The binder covers a mostly helical surface of L-rhamnose mutarotase, where small alanine side chains lie among charged residues and neighboring loops add further charges.

Target sequence: MQRVCFLLKVRADRLDEYRERHAAVCPEMLAALQATGWRNYSLFLREDGLLVGYLETEDFAAARAGMEATEVNARWQAEMAPFFESLDGARPDESMTPLTEVFHLA

The starting design is a three-helix minibinder: GEIERIKAEVEEMLKKFRVKKRAYRRKIAMLLKLARYYKKKDPKMYRALMNKADAVVQELYAVRREQAAYQKEAKKALGGAEEFLNYLLYKYA

This is the structural model for those sequences.
Amino acid sequence: MQRVCFLLKVRADRLDEYRERHAAVCPEMLAALQATGWRNYSLFLREDGLLVGYLETEDFAAARAGMEATEVNARWQAEMAPFFESLDGARPDESMTPLTEVFHLA
Amino acid sequence: GEIERIKAEVEEMLKKFRVKKRAYRRKIAMLLKLARYYKKKDPKMYRALMNKADAVVQELYAVRREQAAYQKEAKKALGGAEEFLNYLLYKYA
């Protein structure tokens, strides 16, 4: 089981709408995340737009490839892309670069 | 007119990108299904199939980079009709 943490940046002027869009994520998207192995997945948003993502998974590369294979994720990422600071054409989910874990307490 | 011709060309190009993206997504799904079947039965086959799936993911990323470059030019040609472009990008995700 891998623990994965990544950072993204939400546009500071879109924070309220970003939060609203995550208050009721559609069931199809939730099912896709569950089926592709995303566990204990949380997104934390700081007031300046820093977004901290945390999840647990058996294999993060496989989990991401699973989402890449879905149409629901393609639509979701297209809808979400305008909320993020420029990624030079990359989708937000392409930019989920894992941070180094430096401490863990079970 | 000229703007309507440009809009039609942009829509046609985004349709072509969607065809490519959907083909790659289907291939990734197939490879992952096969990999799951072999995960405990044949770990070497599992790893080989996962590597192939990752290679196809990289090809999909390349198509998305190509599309992003096209979108920059399309945005200039459309003269800032960003709502129309955003609509097409959602429609042809």
């Amino acid at each position: 089981m891998q623990r994965v943490c990544f950072l993204l940046k939400v546009r500071a002027d879109r924070l309220d709408e970003y939060r609203e869009r995550h208050a009721a994520v559609c069931p199809e998207m939730l099912a896709a995340l569950q089926a592709t192995g995303w566990r204990n997945y949380s997104l934390f948003l700081r007031e300046d737009g820093l977004l901290v993502g945390y999840l647990e998974t058996e294999d993060f590369a496989a989990a991401r490839a699973g989402m890449e294979a879905t149409e629901v994720n393609a639509r979701w990422q297209a809808e979400m892309a305008p909320f993020f600071e420029s990624l030079d054409g990359a989708r937000p989910d392409e930019s989920m670069t894992p941070l180094t874990e430096v401490f863990h307490l079970a | 007119g000229e703007i309507e011709r440009i809009k039609a060309e942009v829509e046609e190009m985004l349709k072509k990108f969607r065809v490519k993206k959907r083909a790659y997504r289907r291939k990734i799904a197939m490879l992952l299904k096969l990999a799951r079947y072999y995960k405990k039965k044949d770990p070497k086959m599992y790893r080989a199939l996962m590597n192939k799936a990752d290679a196809v993911v990289q090809e999909l990323y390349a198509v998305r980079r190509e599309q992003a470059a096209y979108q920059k030019e399309a945005k200039k040609a459309l003269g800032g009709a960003e709502e129309f472009l955003n609509y097409l990008l959602y429609k042809y995700a």

Every structure and binding outcome here is a computer prediction, not a measurement. Each trial edits the best design so far, and only improvements carry forward.

Q: In the first helix, binder Arg25 lies against target Glu68 and Ala69 and forms a salt bridge with Glu71. Is arginine 25 to tyrosine a predicted upgrade or downgrade?

A: A large downgrade. The variant cannot be placed on the target with confidence. A rigid, neutral ring probably cannot replace a long arm ending in a positive charge.

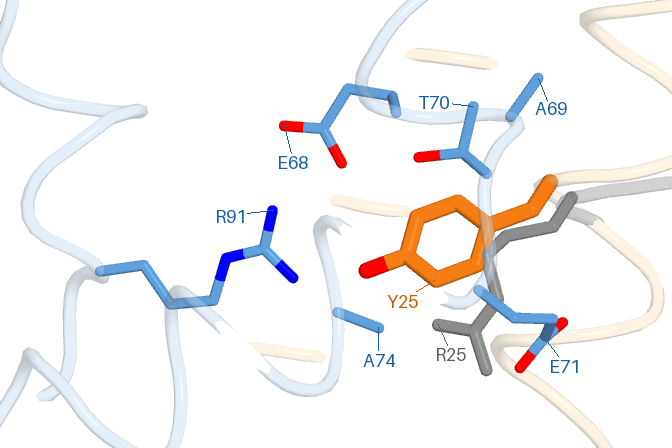
Arginine 25 to tyrosine, overlaid on the earlier pose, with the old side chain gray, the new one orange and target residues, including Glu68, Ala69 and Glu71, blue. These views use one predicted model apiece and draw its polar contacts as dashes; some don't hold up in repeat predictions, and the text doesn't count them.

Q: Binder Asp54, in the second helix, has no steady target contact. What is the computed outcome of aspartate 54 to glutamate?

A: An improvement, so we carry it forward. Glutamate just reaches target Ala61, and binder Arg25 and Arg64 no longer sit near target Arg91, which may ease repulsion between positive charges.

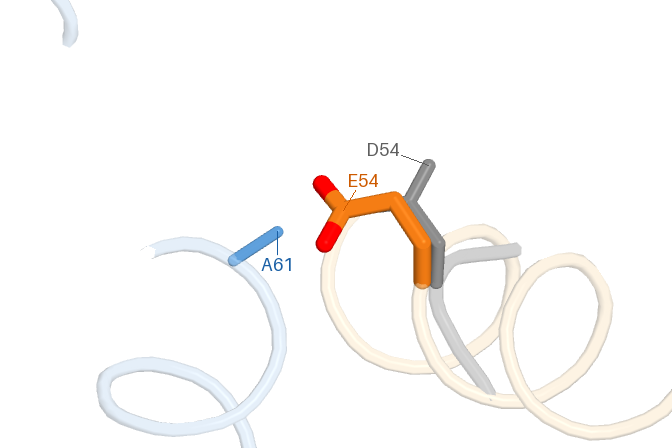
Aspartate 54 to glutamate, beside target Ala61.

Q: Binder Ile28, in the first helix, rests on target Ala65 and Ala69. Would skipping isoleucine 28 to aspartate mean missing a better binder?

A: No, predicted binding falls sharply, and no reliable pose emerges. Alanine methyl groups suit a nonpolar partner, and burying a charge against them is probably costly.

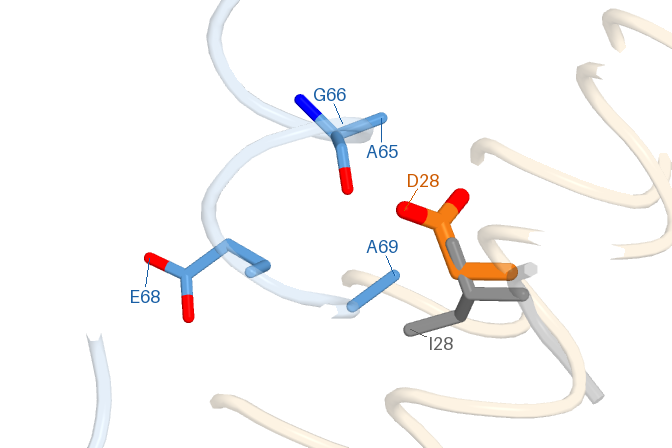
Isoleucine 28 to aspartate, overlaid on the earlier pose near target Ala65 and Ala69.

Q: Binder Ala29 grazes target Ala69, while binder Met50 rests on target Ala62. With alanine 29 to arginine and methionine 50 to glycine, is predicted binding stronger or weaker?

A: Much weaker, with no dependable pose. Arginine may crowd the interface, and glycine may cost packing and helix stability, but this trial cannot separate the two.

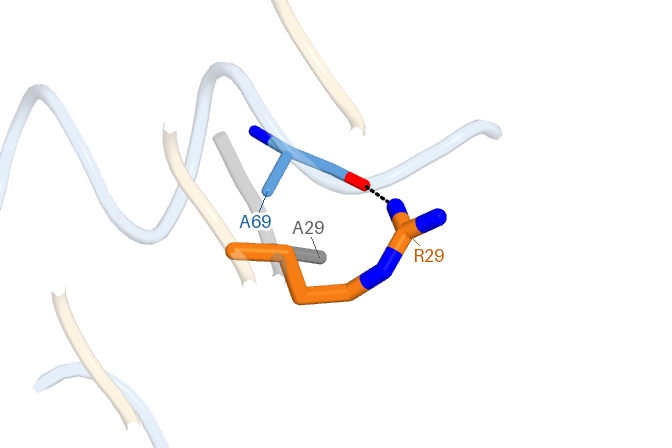
Alanine 29 to arginine, beside target Ala69.

Q: Stay with binder Met50, in the second helix, against target Ala62. Is methionine 50 to tyrosine harmful or helpful to the modelled complex?

A: Harmful. The ring meets both target Ala61 and Ala62, but binder Ile28 loses target Ala65, and binder Arg64 returns near target Arg91. The bulky ring may shift how the binder sits.

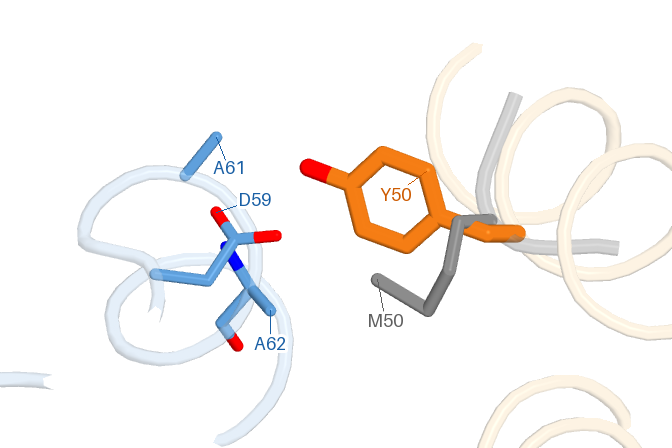
Methionine 50 to tyrosine, with target Asp59, Ala61 and Ala62.

Q: Binder Arg25 pairs with target Glu71 and contacts Glu68, Ala69 and Ala74; binder Arg65 skims target Arg91. What do arginine 25 to asparagine and arginine 65 to histidine do to the complex's predicted strength?

A: They weaken it greatly, leaving the pose uncertain. Losing the salt bridge is a plausible cause, though either edit could contribute.

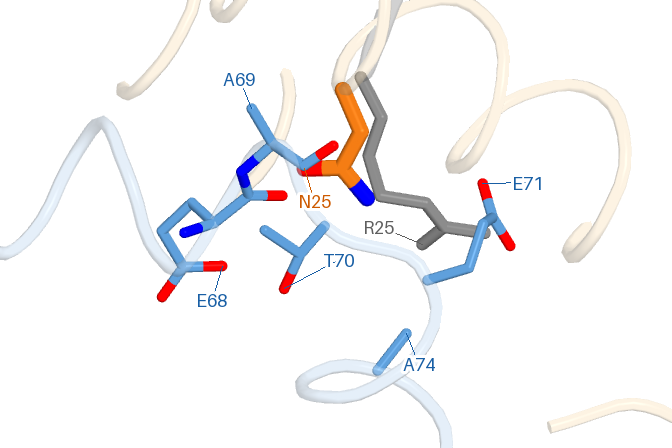
Arginine 25 to asparagine, overlaid on the earlier pose near target Glu68, Ala69 and Glu71.

Q: Binder Tyr61 hydrogen-bonds to target Glu68, and the binder's last residue, Ala93, rests on target Ala74 and Arg75. Is tyrosine 61 to asparagine with alanine 93 to tryptophan a predicted upgrade or downgrade?

A: A large downgrade. Tryptophan adds contact with target Glu71, but asparagine only brushes target Glu94. The lost hold on Glu68, the added bulk, or both may be responsible.

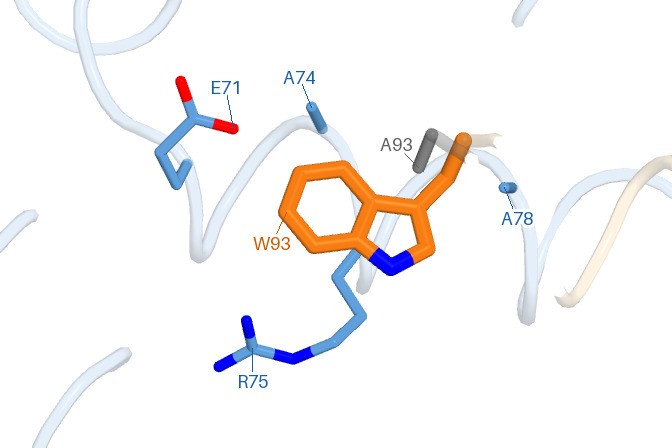
Alanine 93 to tryptophan, with target Glu71, Ala74, Arg75 and Ala78.

Q: Binder Tyr46, in the second helix, lightly touches Asp59 in a target loop. What binding outcome is computed for tyrosine 46 to phenylalanine?

A: A large reduction, with no convincing pose. Only the hydroxyl is removed, suggesting that a polar tip matters near this aspartate, although so faint a contact hardly explains the size of the loss.

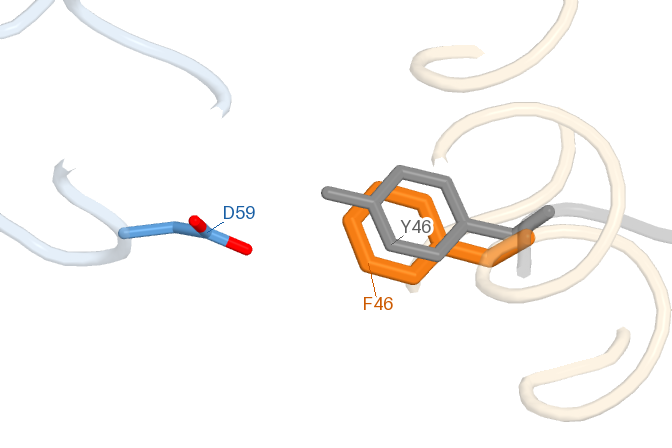
Tyrosine 46 to phenylalanine, beside target Asp59.

Q: Binder Arg36, in the first helix, makes no lasting target contact. Would leaving out arginine 36 to asparagine cost us a better binder?

A: No, it is predicted to bind about the same, and arginine stays. Asparagine finds no steady partner either, so this position probably contributes little.

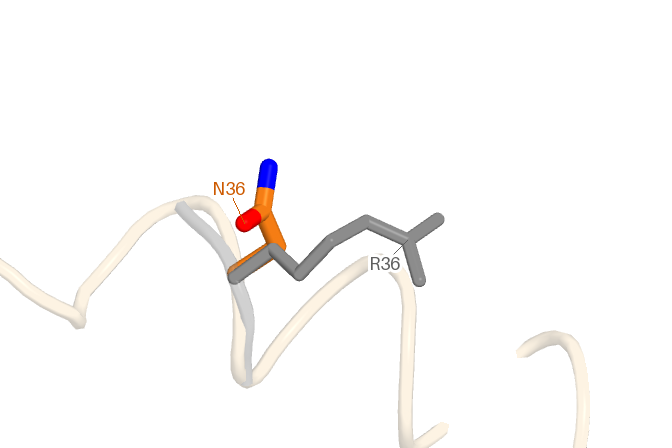
Arginine 36 to asparagine, with no target residue close enough to draw.

Q: Return to binder Met50, lying on target Ala62. Does methionine 50 to isoleucine give a stronger or weaker predicted binder?

A: Stronger, and it joins Glu54 in the best design so far. Isoleucine covers target Ala61 and Ala62, binder Glu54 settles against target Ala61, and binder Tyr46 gains a hydrogen bond to target Asp59. A compact, branched side chain seems to fit these alanines better than flexible methionine or bulky tyrosine.

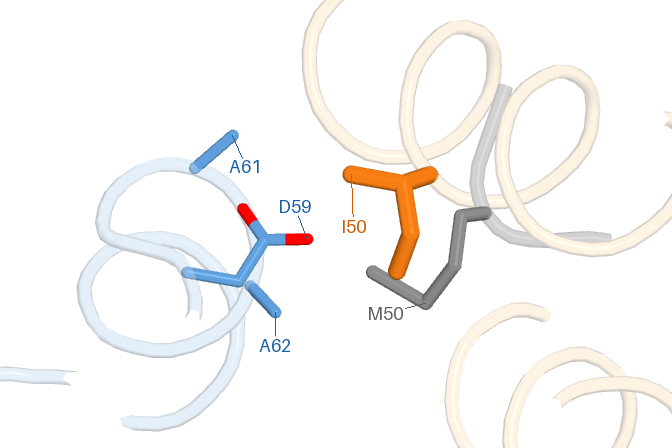
Methionine 50 to isoleucine, with target Asp59, Ala61 and Ala62.

Q: Binder Leu14, in the first helix, has no steady target contact, and binder Leu89, in the third, grazes target Ala78. Are leucine 14 to phenylalanine and leucine 89 to alanine together harmful or helpful to predicted binding?

A: Helpful, and both carry forward. Their own target contacts are unchanged and do not explain the gain. Elsewhere, binder Glu54 gains a salt bridge to target Arg64, while binder Arg65 loses one to target Glu94. The helices may settle differently, but neither edit can take sole credit.

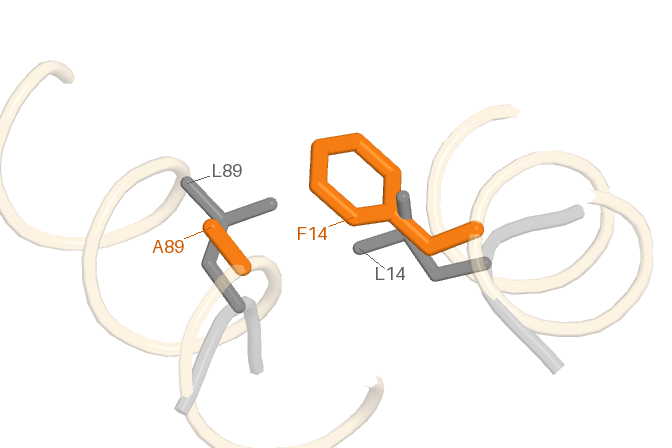
Leucine 89 to alanine and leucine 14 to phenylalanine, with no target residue close enough to draw.

Q: Binder Tyr46 now hydrogen-bonds to target Asp59, and binder Arg65 lies against the similarly charged target Arg91. What do tyrosine 46 to lysine and arginine 65 to histidine do to computed binding strength?

A: They weaken it. Histidine hydrogen-bonds to target Glu94, but lysine finds no steady partner, and binder Arg25 loses its salt bridge to target Glu71. The losses apparently outweigh the gains; placing lysine near an aspartate does not guarantee a pairing.

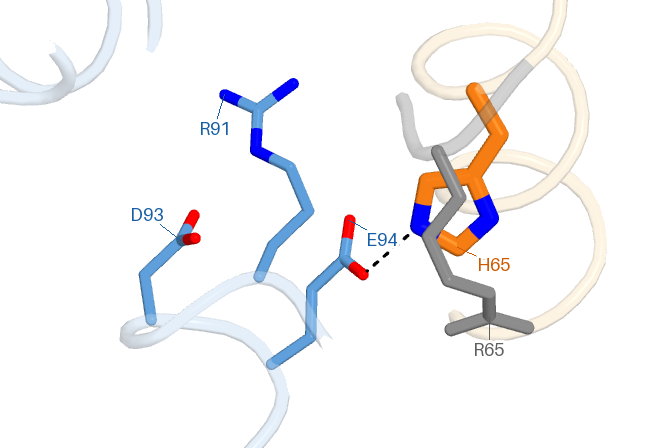
Arginine 65 to histidine, with target Arg91, Asp93 and Glu94.

Q: Binder Lys39, in the first helix, forms a salt bridge with target Glu58. Is lysine 39 to tyrosine an upgrade or a downgrade in predicted binding?

A: A large downgrade. Tyrosine hydrogen-bonds to the same glutamate, but a neutral hydroxyl seems a poor substitute for the charge. Binder Glu54 also loses its bridge to target Arg64.

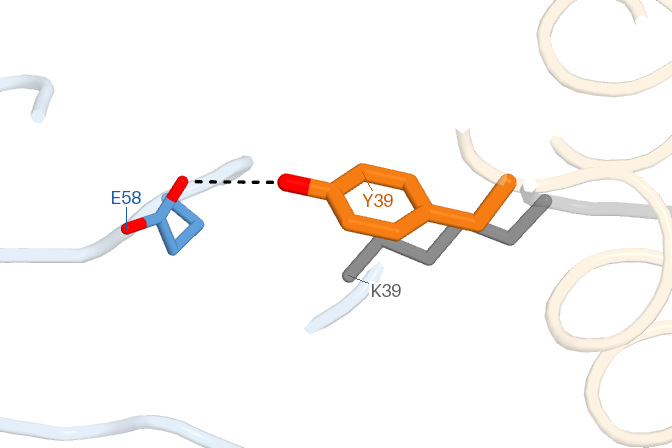
Lysine 39 to tyrosine, beside target Glu58.

Q: Binder Arg25 still lies across target Glu68 and Ala69 and pairs with Glu71. What is the modelled outcome of arginine 25 to lysine?

A: A large reduction. Lysine only skims these residues, binder Ile28 loses target Ala69, and binder Tyr61 loses target Glu68. Charge alone seems insufficient; arginine's reach and broad, flat tip probably matter too.

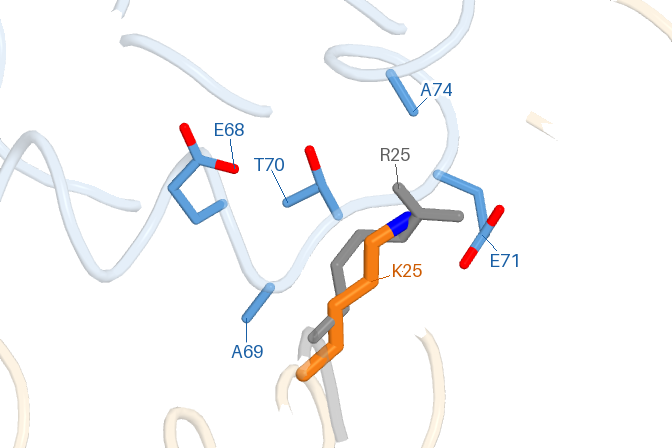
Arginine 25 to lysine, with target Glu68, Ala69, Glu71 and Ala74.

Q: Take the same binder arginine, with the same three target partners. Would passing over arginine 25 to glycine mean missing a better binder?

A: No, predicted binding declines, though less than with lysine. Glycine scarcely meets target Glu68 and Ala69, while binder Arg22 now leans on target Glu71. Perhaps a gap that a neighbor partly covers is less disruptive than an ill-fitting side chain.

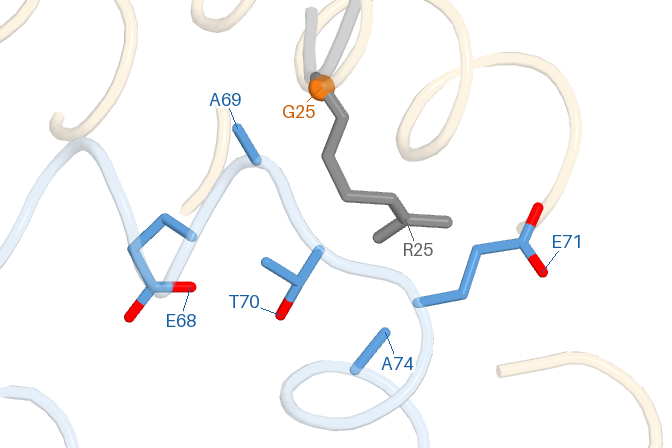
Arginine 25 to glycine, with target Glu68, Ala69 and Glu71.

Q: Binder Arg25 bridges to target Glu71, while binder Tyr61 hydrogen-bonds to target Glu68 and rests on Glu94. With arginine 25 to leucine and tyrosine 61 to arginine, is expected binding stronger or weaker?

A: Much weaker. Leucine keeps only target Ala69, while the new arginine forms salt bridges with target Glu68 and Glu94. These may not repay the lost bridge to Glu71, but this trial alone cannot divide the blame.

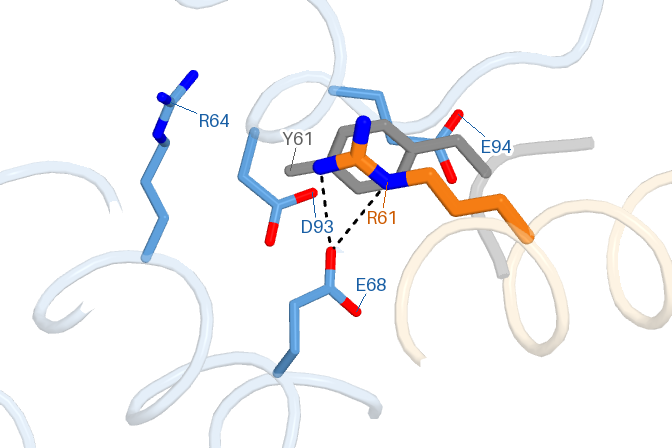
Tyrosine 61 to arginine, with target Arg64, Glu68, Asp93 and Glu94.

Q: Binder Ala53, in the second helix, just touches target Ala65. Is alanine 53 to glycine harmful or helpful to the predicted complex?

A: Very harmful, and no trustworthy pose remains. Glycine may loosen the helix while removing a methyl group that helps seat it.

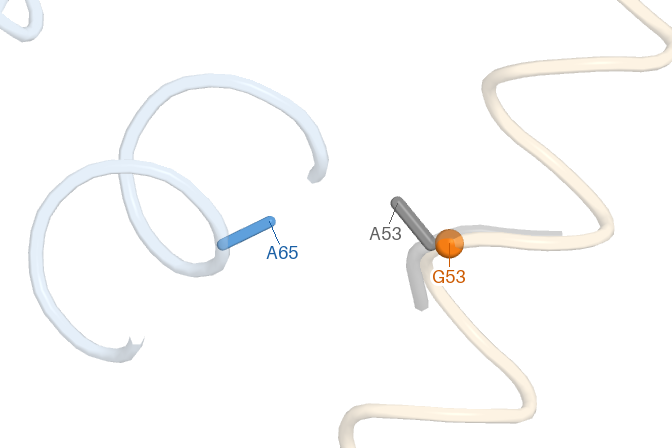
Alanine 53 to glycine, overlaid on the earlier pose beside target Ala65.

Q: Binder Tyr61, in the second helix, contacts target Glu68 and Glu94. What does tyrosine 61 to arginine alone do to the complex's predicted strength?

A: Nothing notable, so tyrosine stays. Arginine pairs with target Glu68 and rests on Glu94, apparently an even trade. This points to arginine 25 to leucine as the damaging edit in the earlier pair.

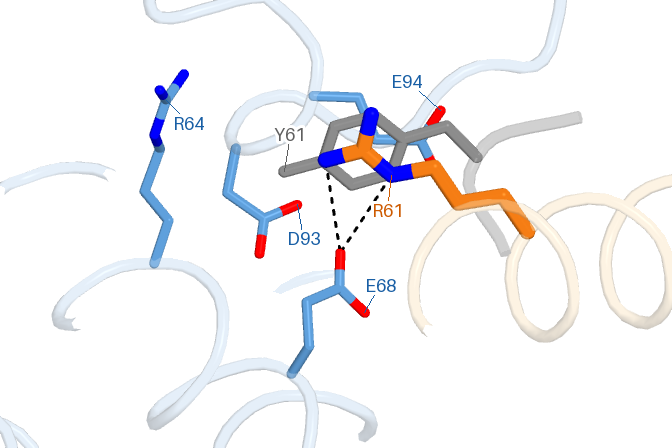
Tyrosine 61 to arginine, near target Arg64, Glu68, Asp93 and Glu94.

The best design overall carries aspartate 54 to glutamate, methionine 50 to isoleucine, leucine 14 to phenylalanine and leucine 89 to alanine. It is predicted to bind far better than the start, with a confidently modelled interface.

Final sequence: GEIERIKAEVEEMFKKFRVKKRAYRRKIAMLLKLARYYKKKDPKMYRALINKAEAVVQELYAVRREQAAYQKEAKKALGGAEEFLNYLAYKYA

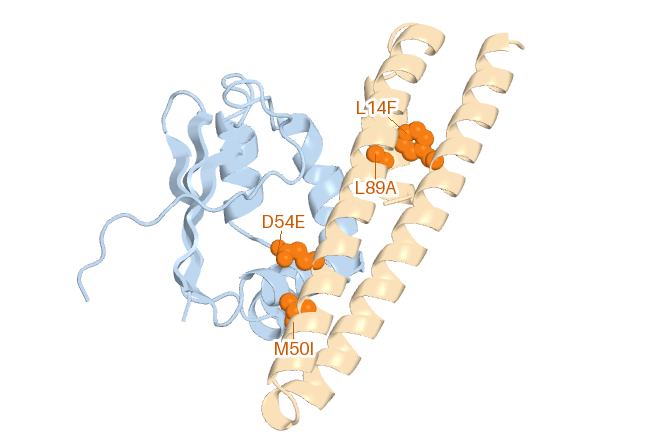
The final complex, with the target pale blue, the binder pale orange and side chains that differ from the start as orange spheres.

So what does this target want? At the center, the predictions favor aliphatic side chains: binder Ile28, Leu32, Ile50 and Val57 cover target Ala61, Ala62, Ala65 and Ala69, with binder Ala53 alongside. Binder Tyr90 and Ala93 extend the contact to target Arg75.

Around the alanines, the predictions favor well-placed polar partners: binder Arg25 for target Glu71, binder Lys39 for target Glu58, binder Tyr46 for target Asp59, and binder Glu54 for target Arg64. Either tyrosine or arginine at binder position 61 suits target Glu68. Binder Arg22, Arg47 and Arg64 add salt bridges, though no trial tests them.

The predictions disfavor a negative charge at binder position 28, tyrosine at 39 or 50, glycine at 53, loss of the hydroxyl at 46, and every tested replacement for Arg25, even lysine.